# A nanobody interface with the cytotoxic translational repressor of a Chamaesiphon toxin-antitoxin system

The covered surface of this Chamaesiphon cytotoxic translational repressor comprises a largely hydrophobic strand, neighboring loops and a charged helix. Structures and binding outcomes described here are all computed, not measured.

Target: MQDRIPPIKIYESTSYKKELRKLNKRYRSIERDIKPLIEQLEAGETPGDRIVGNEYPVYKVRVPNSDTRKGKSSGYRVIYYMITLEAVLLTTIYAKSDRGNISNKEVEDIIGEYELEIDDLRENLSERETETIGTDSENIDTLS

Starting nanobody: EVQLVESGGGLVQAGGSLRLSCVASGIDIKRYIIAWYRQPPGNERDWVATILSDTISYADSVKGRFTVSRDNAKNTLYLQMNSLEPEDTATYYCWDRFHKIWGQGTLVTVSS

The predicted pose of the binder on its target:
């Protein structure tokens, strides 16, 4: 086997996108604050702590909030799920100031919703399976 | 086409050991979430263990008795089952979560 590593693809759940938009209205630097996490994931790292009690490889990671002067304890929590070794789902995000924690059931529900969405996408992509030209970095057009 | 083929099932006495194999084709098994499930006669499938790359998780009912391992050169996942109990009697399946592909299963019968 070659030592070549395929690019790691970062996906965003519907829940993550929605929560990110809400937080972005309050905290304008949120995308900059999250960028180091994205870079770690793209490098194949699994930062944060594994969420126990889940049959899925799910992690929780703390991300600083540079828009607040309240200190480190008021940052964000990002939940992510390893879909494959080379594919990561940003499952959800919340500000610690808005809620203290997230339950295994909530995480599992979000993963379940994502899997229903991706089943639909996989079926649509399978119908076009021989068309692989330059489209695997963009799964759908979400700007509508 | 992704395929998973289980083997190694059989009849074993309580307290005994058995090793199951899951041979994958059409994928590199290391790169995907692969799980062992089991279906006792007349019951639903129960999760047993999950592996992705080097990370392994076990159901509480099998911790300490069952061990998952992988041979990347053979594209094969193993389930080593020790200290078998009659309650371990089931058809054992491997499952590729991303592709939603089940193997055909291999029957394990543990007699008292």
């Amino acid at each position: 086997m070659q030592d070549r590593i395929p690019p790691i693809k970062i996906y965003e759940s519907t829940s993550y996108k929605k929560e990110l938009r809400k937080l972005n209205k309050r905290y304008r630097s949120i995308e900059r604050d999250i960028k180091p996490l994205i870079e770690q994931l793209e490098a194949g790292e699994t930062p944060g702590d594994r969420i126990v009690g889940n049959e899925y490889p799910v992690y929780k990671v703390r991300v600083p909030n540079s828009d607040t002067r309240k200190g480190k304890s008021s940052g964000y929590r990002v939940i992510y799920y390893m879909i494959t070794l080379e594919a990561v789902l940003l499952t959800t995000i919340y500000a610690k100031s808005d809620r203290g924690n997230i339950s295994n059931k909530e995480v599992e529900d979000i993963i379940g919703e994502y899997e229903l969405e991706i089943d639909d996408l996989r079926e649509n992509l399978s119908e076009r399976e021989t068309e692989t030209i330059g489209t695997d970095s963009e799964n759908i057009d979400t700007l509508s | 086409e992704v395929q998973l083929v289980e083997s190694g099932g059989g009849l074993v006495q309580a307290g005994g050991s058995l090793r199951l194999s899951c041979v994958a084709s059409g994928i590199d098994i290391k790169r995907y979430i692969i799980a062992w499930y089991r279906q006792p006669p007349g019951n639903e499938r129960d999760w047993v263990a999950t592996i992705l790359s080097d990370t392994i998780s076990y159901a509480d009912s099998v911790k300490g008795r069952f061990t998952v391992s992988r041979d990347n050169a053979k594209n094969t996942l193993y389930l080593q089952m020790n200290s078998l109990e009659p309650e371990d009697t089931a058809t054992y399946y491997c499952w590729d979560r991303f592709h939603k592909i089940w193997g055909q299963g291999t029957l394990v019968t543990v007699s008292s």

Numbering is sequential along each chain. Edits are always in the binder, and each candidate is compared with the reference, the best design so far.

## The central strand and flanking loops

The first candidate combines R31->Y and T55->S. In CDR1, R31 lies against target L85, shares a backbone hydrogen bond with it and forms a salt bridge with E86; in CDR2, T55 grazes target R50 and Y59. Predicted binding is greatly reduced. No reliable pose emerges, and neither edit can be blamed individually.

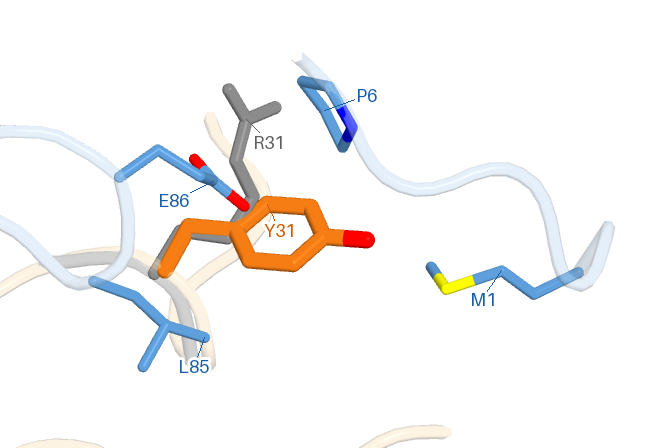
R31->Y overlaid on the reference pose near target L85 and E86, with the old side chain gray, the new orange and target residues blue. Dashes in these pictures mark polar contacts in a single prediction; the discussion ignores those that don't recur across predictions.

S53->T and F98->W alter a serine resting on target L85 and a CDR3 phenylalanine against target I83, T84 and R122. The calculation strongly disfavors the pair. The binder cannot be placed confidently, perhaps because one or both sites lack room.

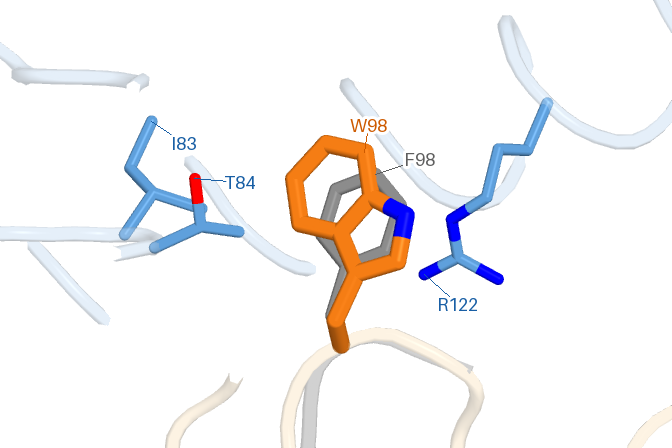
F98->W overlaid on the reference pose beside target I83, T84 and R122.

Next come D28->N, I33->V and S57->D. D28 has no stable partner, I33 contacts target P57, Y81 and I83, and S57 hydrogen-bonds to target R50. This candidate comes out ahead in the prediction and becomes the reference. V33 retains only target P57, while binder D57 meets target V52 and hydrogen-bonds to the backbone of target G53, which binder W47 now also touches. Closer engagement of this loop may explain the gain.

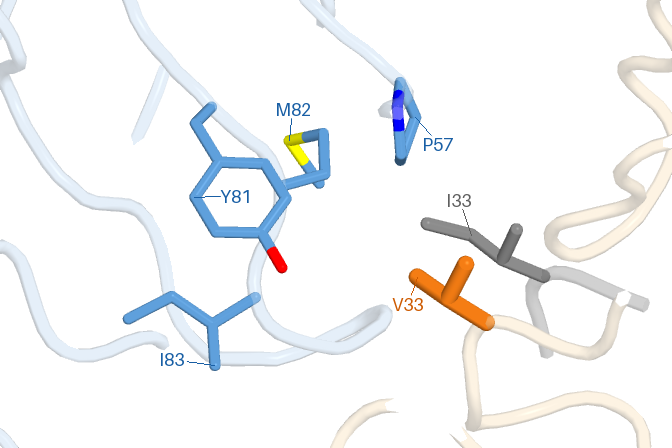
I33->V beside target P57, Y81 and I83.

N28->D restores the noncontacting aspartate, while R31->N replaces the arginine engaging target L85 and E86. The result is a much poorer predicted binder. N31 keeps the backbone hydrogen bond but loses the packing and salt bridge, suggesting that backbone pairing alone is insufficient.

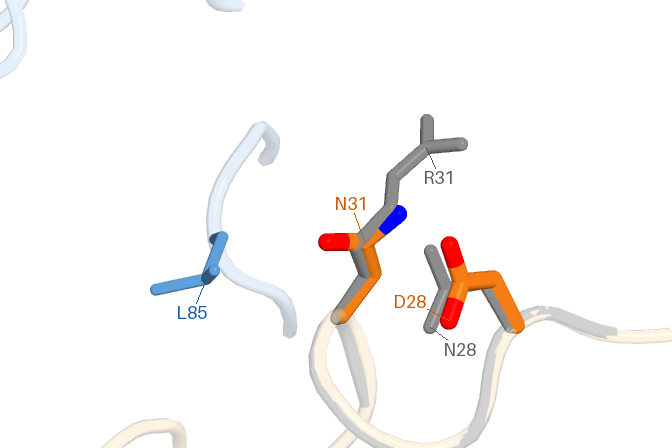
R31->N and N28->D with target L85, the reference overlaid on the new pose.

L52->E changes a leucine against target M82, T84 and L85, and R97->M an arginine against target Y56. Together they are predicted to be highly deleterious. No dependable pose remains; burying a carboxylate against a largely nonpolar patch is one plausible cost.

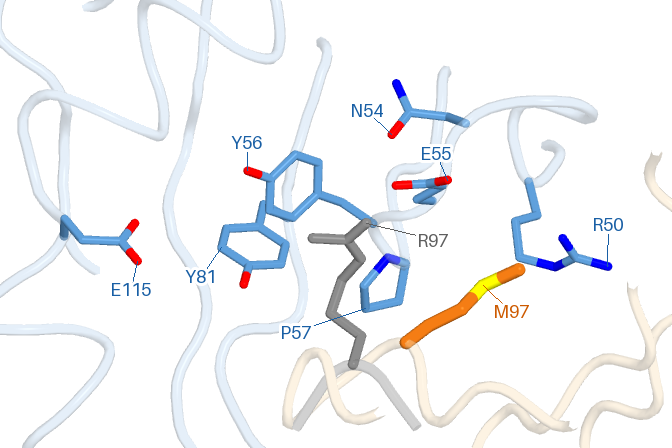
R97->M near target E55, Y56 and E115.

Y32->R and V33->D affect adjacent residues: Y32 contacts target T84 and hydrogen-bonds to E129, and V33 rests on target P57. Predicted binding falls sharply. The placement is uncertain, but charged groups probably substitute poorly for aromatic and aliphatic packing here.

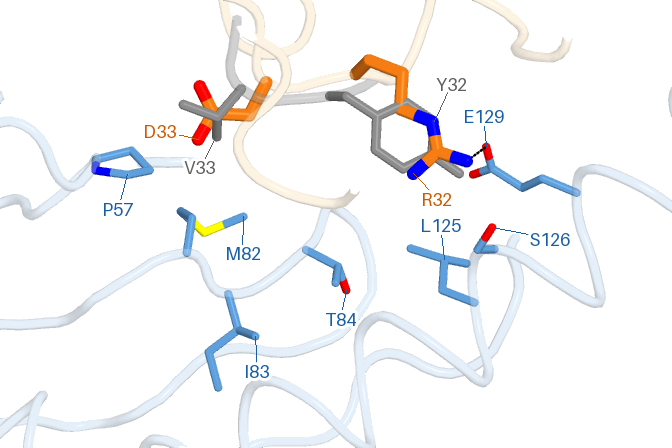
Y32->R and V33->D near target P57, T84 and E129.

## The helix and the end of the strand

N28->R, at a position without stable contacts, accompanies F98->Y and K100->R. F98 nestles among target I83, T84, R122 and L125, while K100 pairs with target E115 near the like-charged R122. The candidate comes out behind in the prediction. In a shifted pose, Y98 keeps a backbone hydrogen bond with target R122 but loses packing against the helix, and R100 pairs with target D119 instead. The lost packing may be responsible.

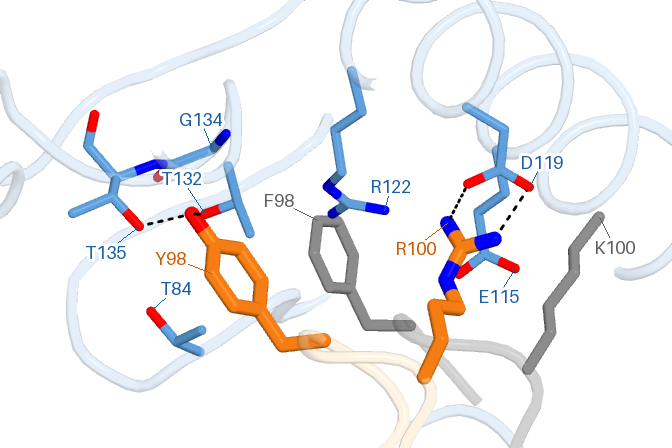
F98->Y and K100->R near target T84, E115, D119 and R122.

Y32->W enlarges the ring beside target T84 and E129, and F98->E replaces the ring spanning strand and helix. The calculation heavily disfavors this combination and yields no trustworthy pose. Glutamate likely suits the nonpolar neighbors of position 98 poorly, although tryptophan's bulk could contribute.

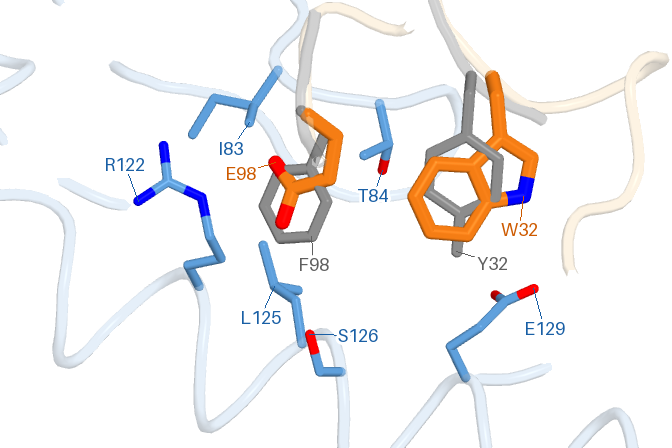
F98->E and Y32->W overlaid on the reference pose near target T84, R122, L125 and E129.

Another candidate carries G26->R, R31->L and T50->Q. G26 lacks a steady partner, R31 engages target L85 and E86, and T50 hydrogen-bonds to the backbone of target E55. Predicted binding is much reduced. L31 holds target L85 but not E86, and Q50 keeps its hydrogen bond. Binder D57 trades target V52 and G53 for a salt bridge with R50, and binder W47 loses target G53, so losses at either loop could matter.

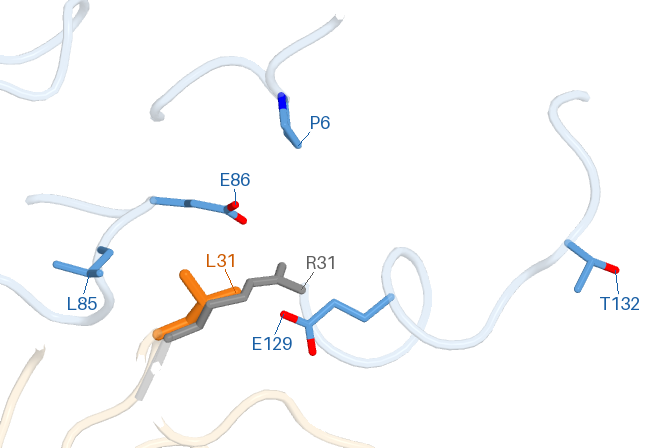
R31->L near target L85 and E86.

I27->V shortens a residue that brushes target E129, while Y32->I removes the ring contacting target T84 and E129. This is a far poorer predicted binder, with no well-defined pose. Isoleucine's inability to match tyrosine's reach and flat surface is a possible cause.

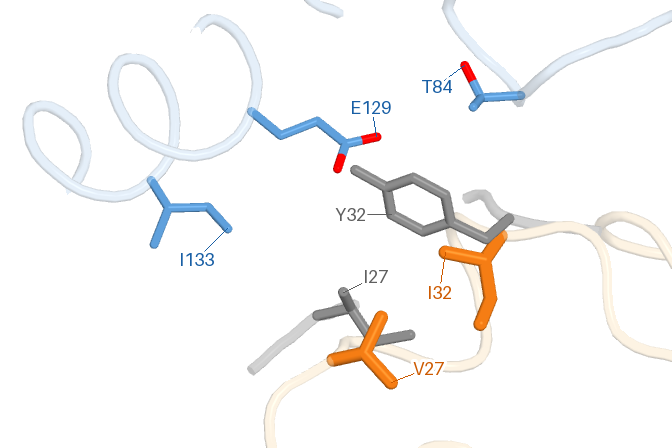
Y32->I and I27->V near target T84, E129 and I133.

G26->R returns at its noncontacting position, now with K100->F, which replaces the lysine between target E115 and R122. Predicted binding is essentially unchanged, and the reference stays. R26 finds no stable partner, while F100 lies against both helix residues. New packing and relief of charge repulsion may offset the lost salt bridge.

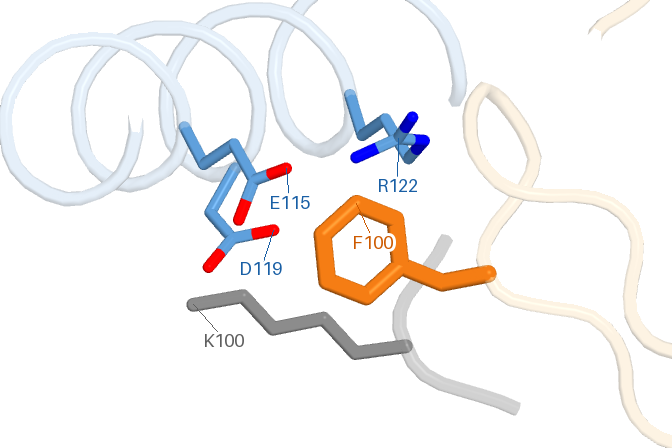
K100->F near target E115, D119 and R122.

## The CDR1 and CDR2 face

K30->Y and R31->Y replace a lysine that skims target L85 and the arginine paired with target E86. The pair is predicted to be beneficial and is carried forward. Both rings contact target L85, Y31 also meets E86 and keeps the backbone bond, and binder D57 gains a hydrogen bond to the backbone of target N54. Aromatic packing may compensate for the salt bridge. R31->Y fares badly in the first candidate, so its context appears to matter.

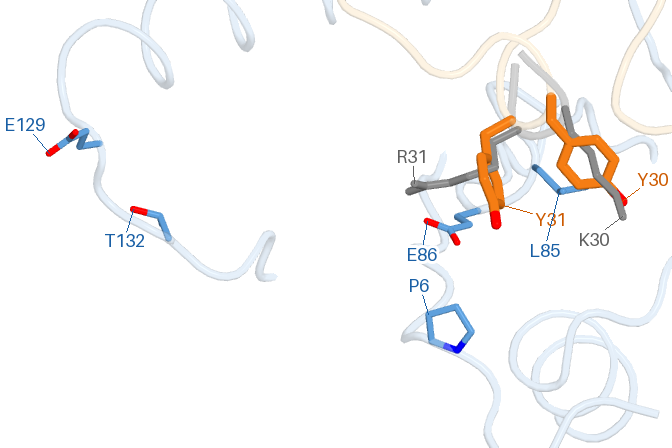
R31->Y and K30->Y near target L85 and E86.

Y31->Q and S53->M both alter residues lying against target L85, with Y31 also touching E86. The candidate falls far behind in the prediction. Its pose is unresolved; loss of the ring and crowding by methionine are both plausible explanations.

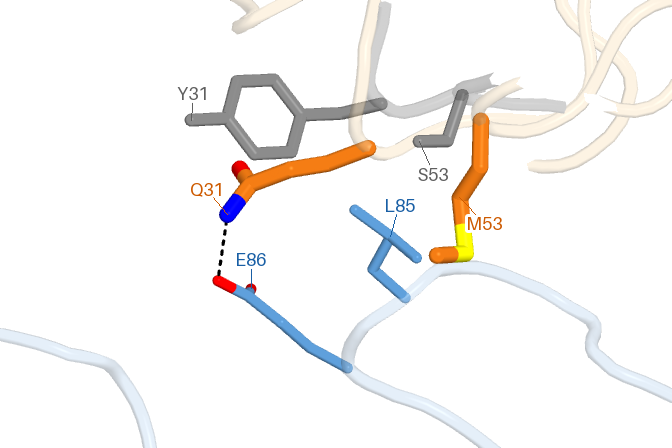
Y31->Q and S53->M beside target L85 and E86.

T50->S, L52->Y and D57->Y all lie in CDR2. T50 and D57 hydrogen-bond to the target backbone from G53 to E55, and L52 contacts target P57, M82, T84 and L85. The set is strongly disfavored by the calculation. No credible pose results, possibly because the rings crowd the interface and the aspartate's hydrogen bonds are lost.

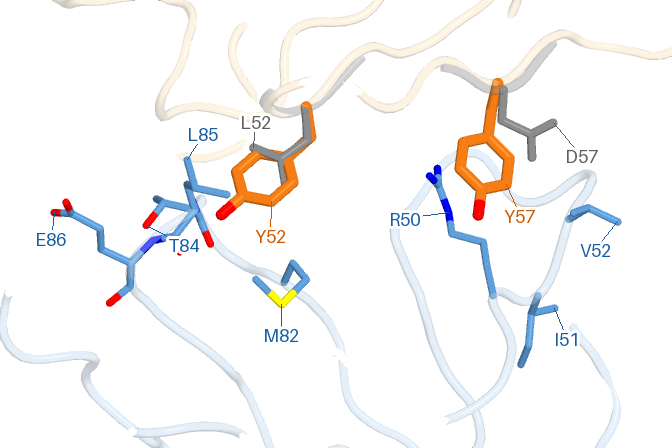
D57->Y and L52->Y overlaid on the reference pose near target V52, M82, T84 and L85.

S53->G removes a side chain resting on target L85, and T55->S trims one in marginal contact with target R50. Predicted binding is improved, making this the reference. The pose shifts: binder G53 only grazes target L85, S55 hydrogen-bonds to target R50, and D57 releases target N54. Smaller residues may let CDR2 settle more favorably. T55->S also occurs in the first candidate, whose poor result the contacts leave unexplained.

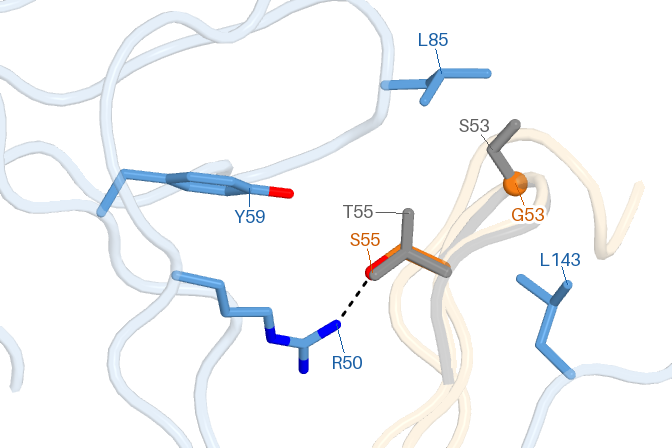
T55->S and S53->G near target R50, Y59 and L85, with the earlier binder overlaid on the new pose.

N28->I changes a residue without lasting contacts, and Y32->N replaces the ring on target T84. The edits are predicted to be severely deleterious. I28 remains unengaged, N32 scarcely reaches target T84, and in the shifted pose binder K100 loses its salt bridge with target E115. The tyrosine may therefore help orient the whole binder.

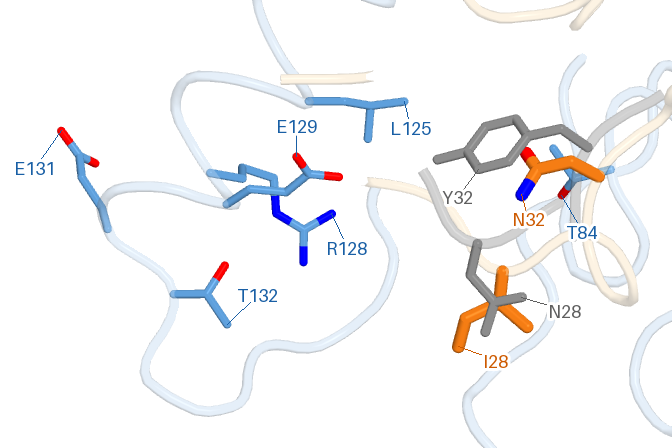
Y32->N and N28->I with target T84, L125 and E129.

V33->L enlarges the residue on target P57, and G53->V adds a branched side chain where the binder skims target L85. Predicted binding drops steeply, and no reliable placement is found. Because the similarly sized isoleucine is accommodated at position 33 initially, crowding at position 53 seems the likelier cause.

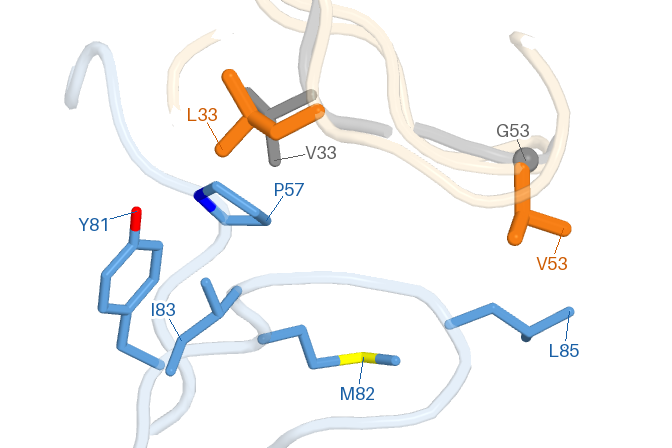
V33->L and G53->V near target P57, I83 and L85.

## The interface as a whole

The best design is the reference established by S53->G and T55->S, which also carries D28->N, K30->Y, R31->Y, I33->V and S57->D. It is a far better predicted binder than the starting nanobody, with a confidently modelled interface.

Final nanobody: EVQLVESGGGLVQAGGSLRLSCVASGINIYYYVIAWYRQPPGNERDWVATILGDSIDYADSVKGRFTVSRDNAKNTLYLQMNSLEPEDTATYYCWDRFHKIWGQGTLVTVSS

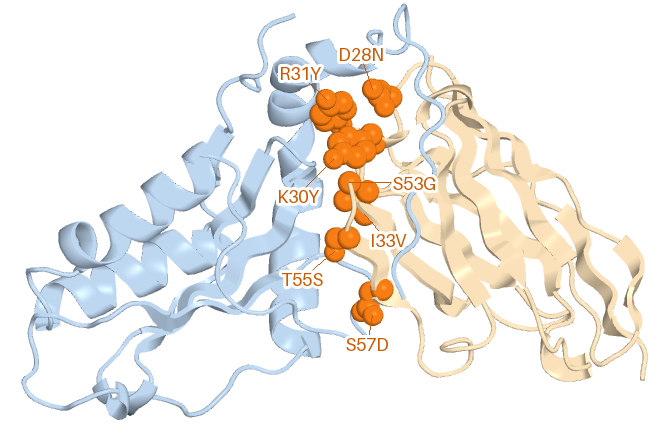
The final complex, with the target pale blue, the binder pale orange and side chains differing from the start as orange spheres.

Because edits are always grouped, preferences at single positions are inferences. The predictions favor aromatic and nonpolar coverage of target M82 through L85 by binder Y30, Y31, Y32, L52 and F98, with backbone pairing at position 31, F98 extending to the helix, and V33 on target P57. Along the target loop from R50 to E55, they favor short hydrogen-bonding side chains at binder T50, S55 and D57, with glycine at binder position 53. Binder R97 and K100 complement target E115, although phenylalanine appears tolerated at position 100. The predictions disfavor candidates that replace Y32 or F98, enlarge position 53, put acidic residues at 33, 52 or 98, or leave position 31 out of contact with target E86.